User: The target is a phage tail assembly protein from Hyphomicrobiales: MTKFLDLDAVTAKAEFTVKLNGTEHKLKIASVETFIQNQKEIEKLSLAATAAEELEVVIGIIKRAFPTMPEKEIRGLNLIQLEAIKDFALSANGEKVEPAEGEAPAEGNG

The starting antibody Fv, with heavy (HC) and light (LC) chains each numbered sequentially, is: VH: QITLKESGPTLVKPTQTLTLTCTVSGFDVSETANNWIRQPPGKALEWLGVIKWFGLRFYNAAFMSRLTITKDNSKNQVVLTMNNMDPVDTATYYCARFNDDERDSGLEYWGQGTLVTVSS VL: DIQMTQSPSSLSASVGDRVTITCKASQDVSSYFAWYQQKPGKAPKLLIYDASNLYTGVPDRFSGSGYGTDFTFTISSLQPEDIATYFCQQANKSHLTFGQGTKLEIK

Expert: All structures and binding outcomes here are computed predictions, not experimental measurements.

User: Could HC L56->Y + HC D104->L boost binding?

Expert: No, it likely reduces binding. HC L56 originally nestles against target I42, E54, V57 and V58, while HC D104 only grazes target A48. The mutant cannot be placed reliably, so its contacts offer no explanation. The starting design stays.

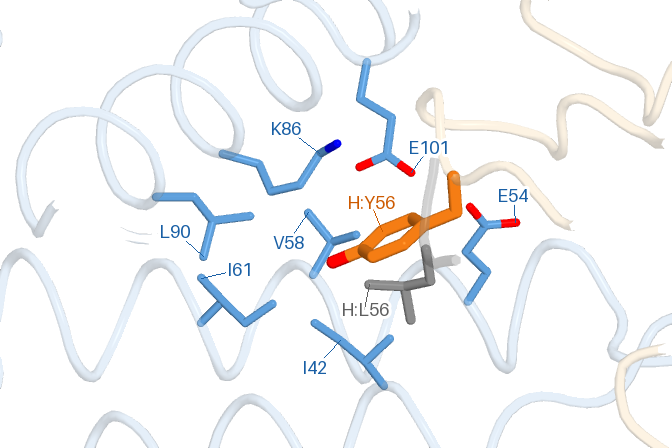
HC L56->Y near target I42, E54 and V58, with the old side chain gray, the new one orange and target residues blue. Only one of the repeated predictions is pictured each time, with dashes for its possible hydrogen bonds; the description keeps to bonds found in a majority of the models.

User: Does HC K52->I + HC W53->A + LC A91->L bind more tightly or more loosely than the starting design?

Expert: Far more loosely, by prediction. Beforehand, HC K52 hydrogen-bonds to the target L47 backbone, HC W53 rests on target A51, and LC A91 brushes target S46 and L47. No dependable pose emerges afterward. Removing the lysine's amine and the large ring may contribute, but the effects cannot be separated.

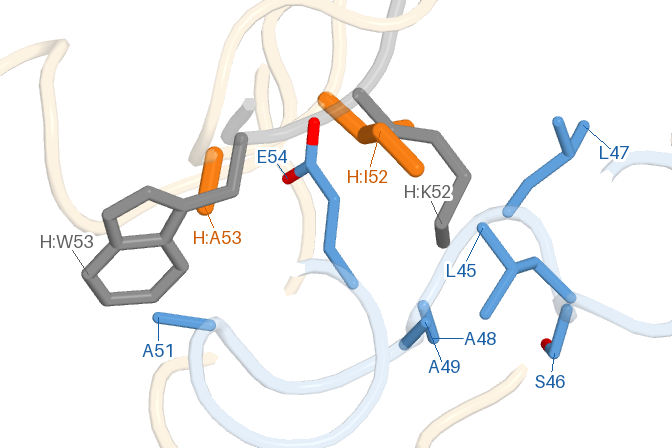
HC K52->I + HC W53->A beside target L47, A51 and E54.

User: Predict the direction in which HC F54->R + HC L56->Y shifts affinity.

Expert: Downward; affinity likely drops sharply. HC F54 and HC L56 cover a largely hydrophobic patch including target I42, L55, V58 and L82. The mutant's placement is uncertain, though burying a charged arginine there is plausibly costly.

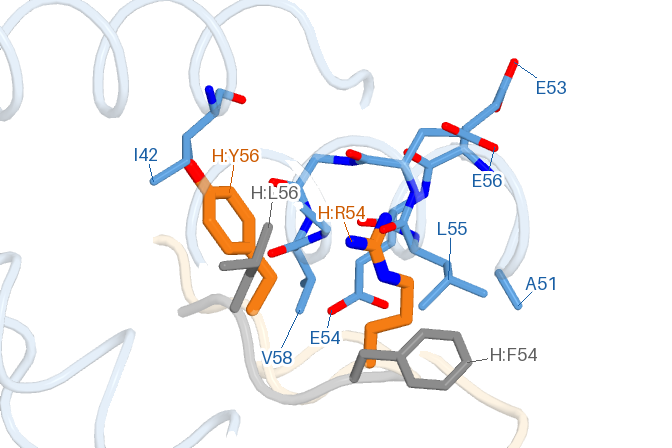
HC F54->R + HC L56->Y, laid onto the earlier pose, near target I42, L55 and V58.

User: Does HC L56->F + LC H95->Q impair binding?

Expert: No, it improves predicted binding, and both mutations carry forward. In a shifted pose, HC F56 retains target I42, E54 and V58, leaves V57 and reaches L45 and V97, suggesting that the ring fills this patch better. Several backbone hydrogen bonds to target E54 disappear, but HC K52 gains a salt bridge to it and a bond to the target S46 backbone. LC Q95, like the histidine, makes only glancing contact.

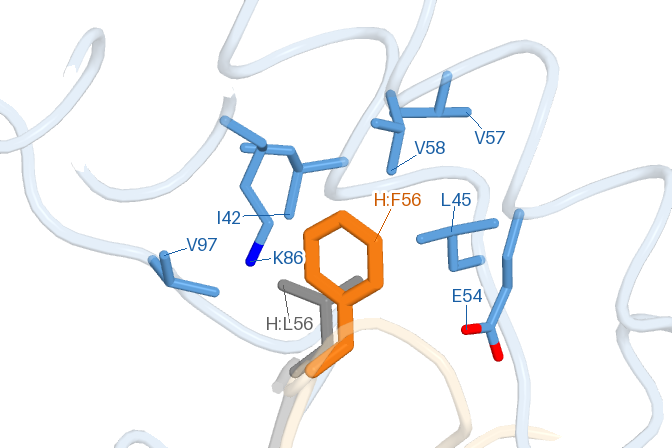
HC L56->F near target I42, L45, V58 and V97, with the old binder laid onto the new pose.

User: Claim: HC D104->N + LC S94->K binds better than the best design so far. Agree or disagree?

Expert: Agree, it is predicted to bind better, and both mutations are kept. Where HC D104 skims target A48, asparagine hydrogen-bonds to the target A49 backbone. LC K94 exchanges serine's contact with target E101 for bonds to the backbone of target E43 and L45. Both new side chains are hydrogen-bond donors, which probably suits exposed carbonyls here.

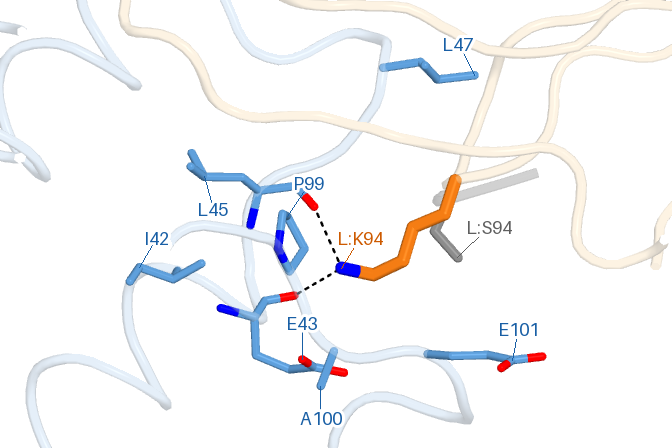
LC S94->K beside target E43, L45 and E101.

User: Summarise the binding consequence of HC F54->Y + HC F58->Y + HC Y59->R.

Expert: Reduced predicted binding. HC R59 loses the tyrosine's hydrogen bond to target E98, and HC Y58 no longer reaches target P99. HC Y54 keeps the phenylalanine's contacts but brings a hydroxyl into mostly nonpolar surroundings. Any of these could outweigh a new bond from HC R103 to the target A48 backbone.

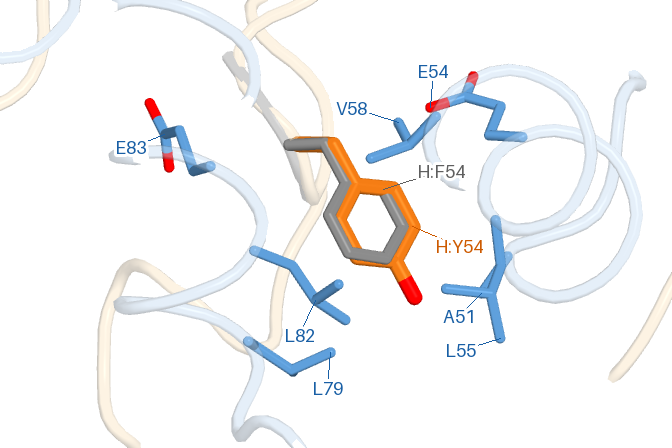
HC F54->Y among target L55, V58, L79 and L82.

User: Could HC E31->R + HC Y59->A + HC N104->D strengthen binding?

Expert: No, it likely weakens it. The pose moves, and none of the new residues holds a stable contact. HC E31 only brushes target L79 to begin with, so the likelier costs are the lost hydrogen bonds from HC Y59 to target E98 and from HC N104 to target A49. Charged aspartate lacks asparagine's donor group.

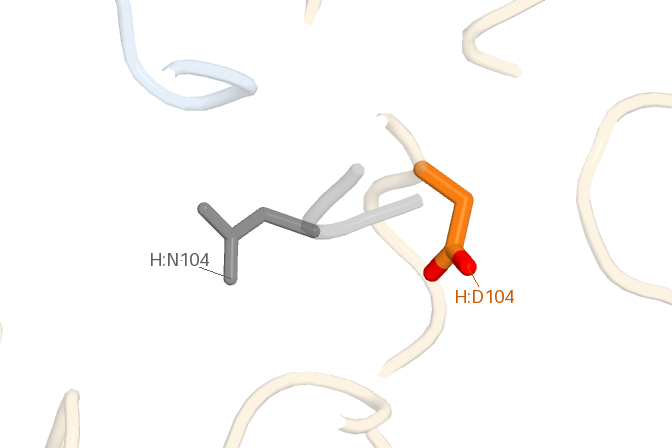
HC N104->D, with the old binder laid onto the new pose and no target residue close enough to draw.

User: Is HC F98->T + LC A91->N tighter or looser than the best design so far?

Expert: Neither; it is expected to bind about as well, and is not adopted. HC position 98 has no lasting target contact with either side chain, and LC N91 lies against target L47 as alanine does. HC S30 loses touch with target I80, with no evident net cost.

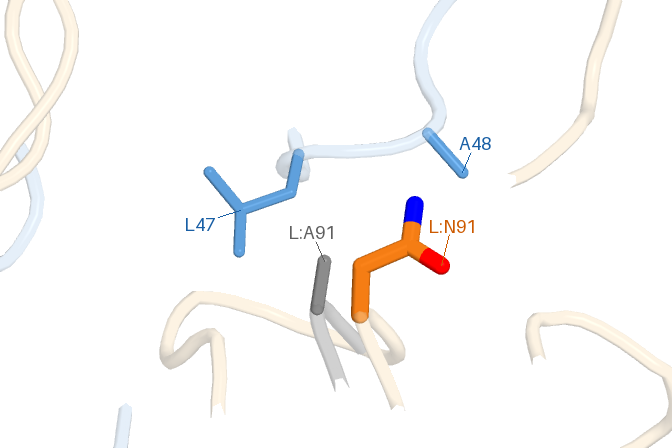
LC A91->N next to target L47 and A48.

User: Which way does HC W53->F + HC F56->K + LC A91->M move affinity?

Expert: Downward; affinity likely falls. HC K56 bonds to the backbone of target I42 and L45 but gives up the ring's packing, a plausible cause. As the pose shifts, HC F53 trades target T50 and E54 for L55 and L79, and LC M91 adds target A48. HC D100 also approaches target E54, where like charges may repel.

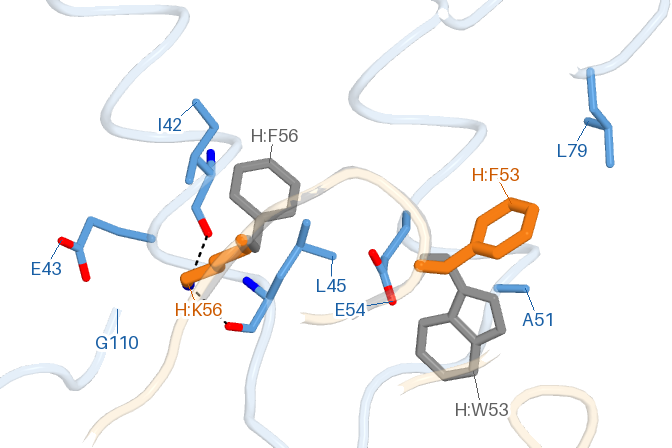
HC F56->K + HC W53->F near target I42, L45, A51 and L79, with the old binder laid onto the new pose.

User: Does HC S30->T + HC F54->I impair binding?

Expert: Yes, modelled binding is impaired. HC I54 still meets target L55 and V58 and now leans on K86, but loses packing with target E54, L79 and L82. The shorter, branched side chain seems unable to span the patch. HC T30 also touches target I80 more faintly than serine does.

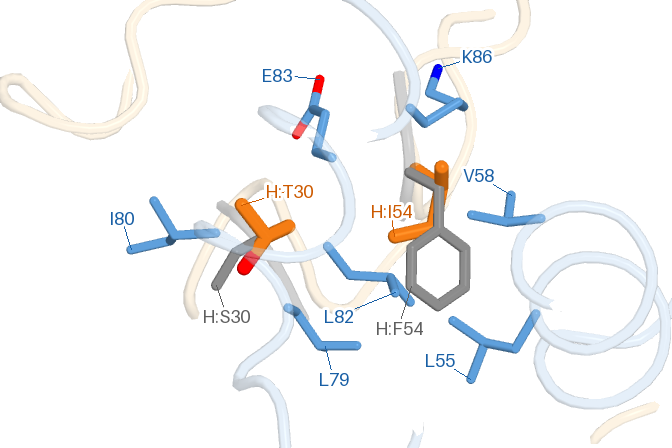
HC F54->I + HC S30->T near target L55, V58, L79 and I80.

User: Claim: HC W53->G + HC F54->M + LC Q95->H beats the best design so far. Agree or disagree?

Expert: Agree, computed binding improves, and all three mutations carry forward. HC M54 still spans target L55, V58 and L79, exchanging L82 for E83. HC G53 sheds the tryptophan's packing, but its backbone and that of HC M54 now bond to target E54, perhaps helped by added flexibility. The restored LC H95 meets target G102 and bonds to the target E103 backbone. The gain comes despite HC K52 losing its salt bridge, and no single mutation can be credited.

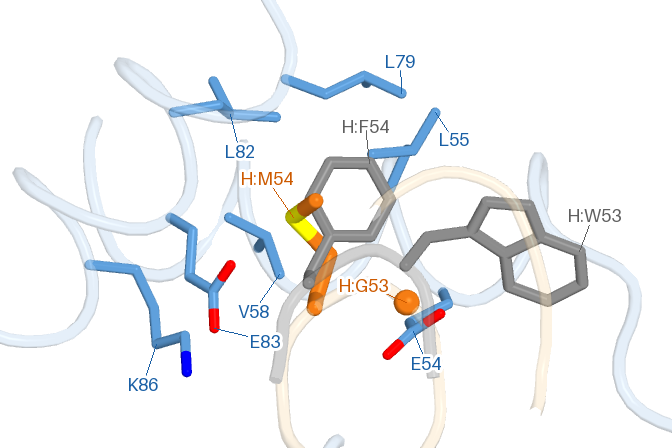
HC F54->M + HC W53->G beside target E54, L55, V58, L79 and E83.

User: Summarise what HC R57->K + HC N104->K + LC K93->G does to binding.

Expert: Essentially unaltered predicted binding, so the mutant is set aside. HC K57 loses the backbone bond to target A100, and HC K104 loses the bond to target A49. LC G93 keeps its link to target L47, which involves only backbone atoms. The contacts do not explain why the losses are tolerated.

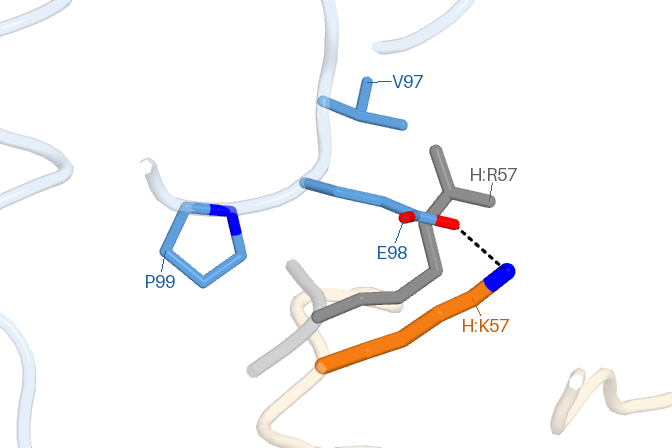
HC R57->K alongside target V97, E98 and P99.

User: Could LC K94->R + LC L96->K boost binding?

Expert: No, binding likely stays level, and neither is kept. In an altered pose, LC R94 retains the bond to the target E43 backbone but loses lysine's salt bridge there and its bond to target L45. LC K96 settles against target L47 while HC F58 leaves it, so gains and losses may cancel.

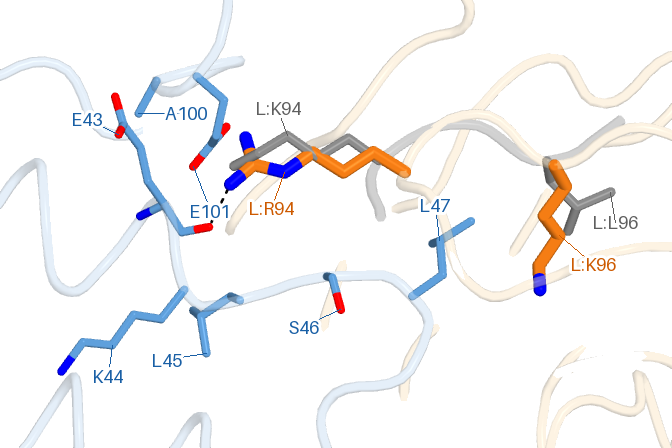
LC K94->R + LC L96->K near target E43, L45 and L47.

User: Does HC M54->Y + LC Y32->W + LC A91->V bind more tightly or more loosely than the best design so far?

Expert: Much more loosely, according to the prediction. HC Y54 still covers the hydrophobic patch, but the pose changes and its backbone bond to target E54 goes, as does the HC K52 bond to target S46. LC W32 stays on target A48, and LC V91 presses closer to target L47. Added bulk may disturb the fit, though the contacts hardly account for so large a drop.

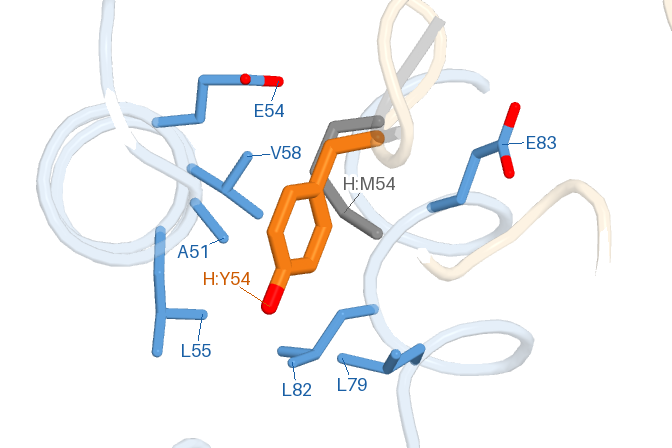
HC M54->Y among target E54, L55, V58 and L82.

User: Predict how HC S30->I + HC K52->M shifts affinity.

Expert: In neither direction; affinity is likely unchanged, and the best design so far stands. HC M52 stays against target E54 but cannot make lysine's bonds to the backbone of target S46, L47 and A49. HC I30 turns a faint contact into packing with target L79, I80 and E83, which may compensate.

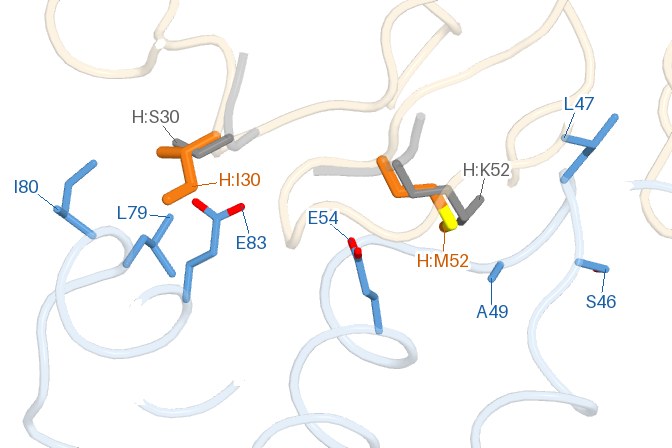
HC K52->M + HC S30->I near target S46, L47, A49, L79 and I80.

User: Does HC K52->L + HC F58->G impair binding?

Expert: Yes, predicted binding suffers. HC L52 touches target L45 and E54 but forfeits those same backbone bonds, while HC G58 removes the ring lying across target L45, S46 and L47. A new contact between HC V50 and target L47 apparently cannot make up for the looser hold on this loop.

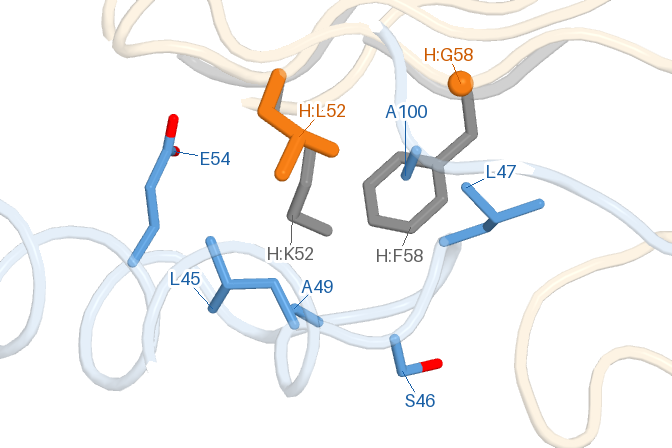
HC K52->L + HC F58->G beside target L45, S46, L47 and E54.

User: Which design is best overall?

Expert: The one carrying HC W53->G + HC F54->M + HC L56->F + HC D104->N + LC S94->K. It has a confidently modelled interface and is predicted to bind far better than the start: VH: QITLKESGPTLVKPTQTLTLTCTVSGFDVSETANNWIRQPPGKALEWLGVIKGMGFRFYNAAFMSRLTITKDNSKNQVVLTMNNMDPVDTATYYCARFNDDERNSGLEYWGQGTLVTVSS VL: DIQMTQSPSSLSASVGDRVTITCKASQDVSSYFAWYQQKPGKAPKLLIYDASNLYTGVPDRFSGSGYGTDFTFTISSLQPEDIATYFCQQANKKHLTFGQGTKLEIK

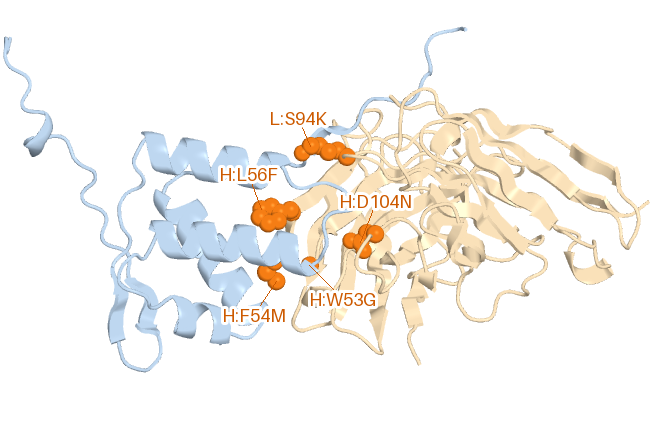
The whole final complex, with the target pale blue, the binder pale orange and side chains that differ from the start as orange spheres.

User: What does this target want from a binder?

Expert: The predictions favor nonpolar side chains on its helices and hydrogen-bond donors along the backbone from target E43 to A49. Every mutant combines changes, so individual preferences are inferences.

HC CDR2 carries much of the interface. Favored there are phenylalanine at HC 56 against target I42, L45 and V58, and phenylalanine at HC 58 over the target L47 loop. Flexible methionine at HC 54 spans target L55, V58 and L79, paired with glycine at HC 53 so that both backbones bond to target E54.

The favored donors are HC K52, HC N104 and LC K94, although some mutants replace one without a net predicted loss. LC 93 contributes through its backbone and appears tolerant.

The predictions argue against arginine, tyrosine or isoleucine at HC 54, tyrosine or lysine at HC 56, and removing the HC K52 amine and HC F58 ring together. Larger hydrophobic residues at LC 91 also appear only in mutants predicted to bind worse.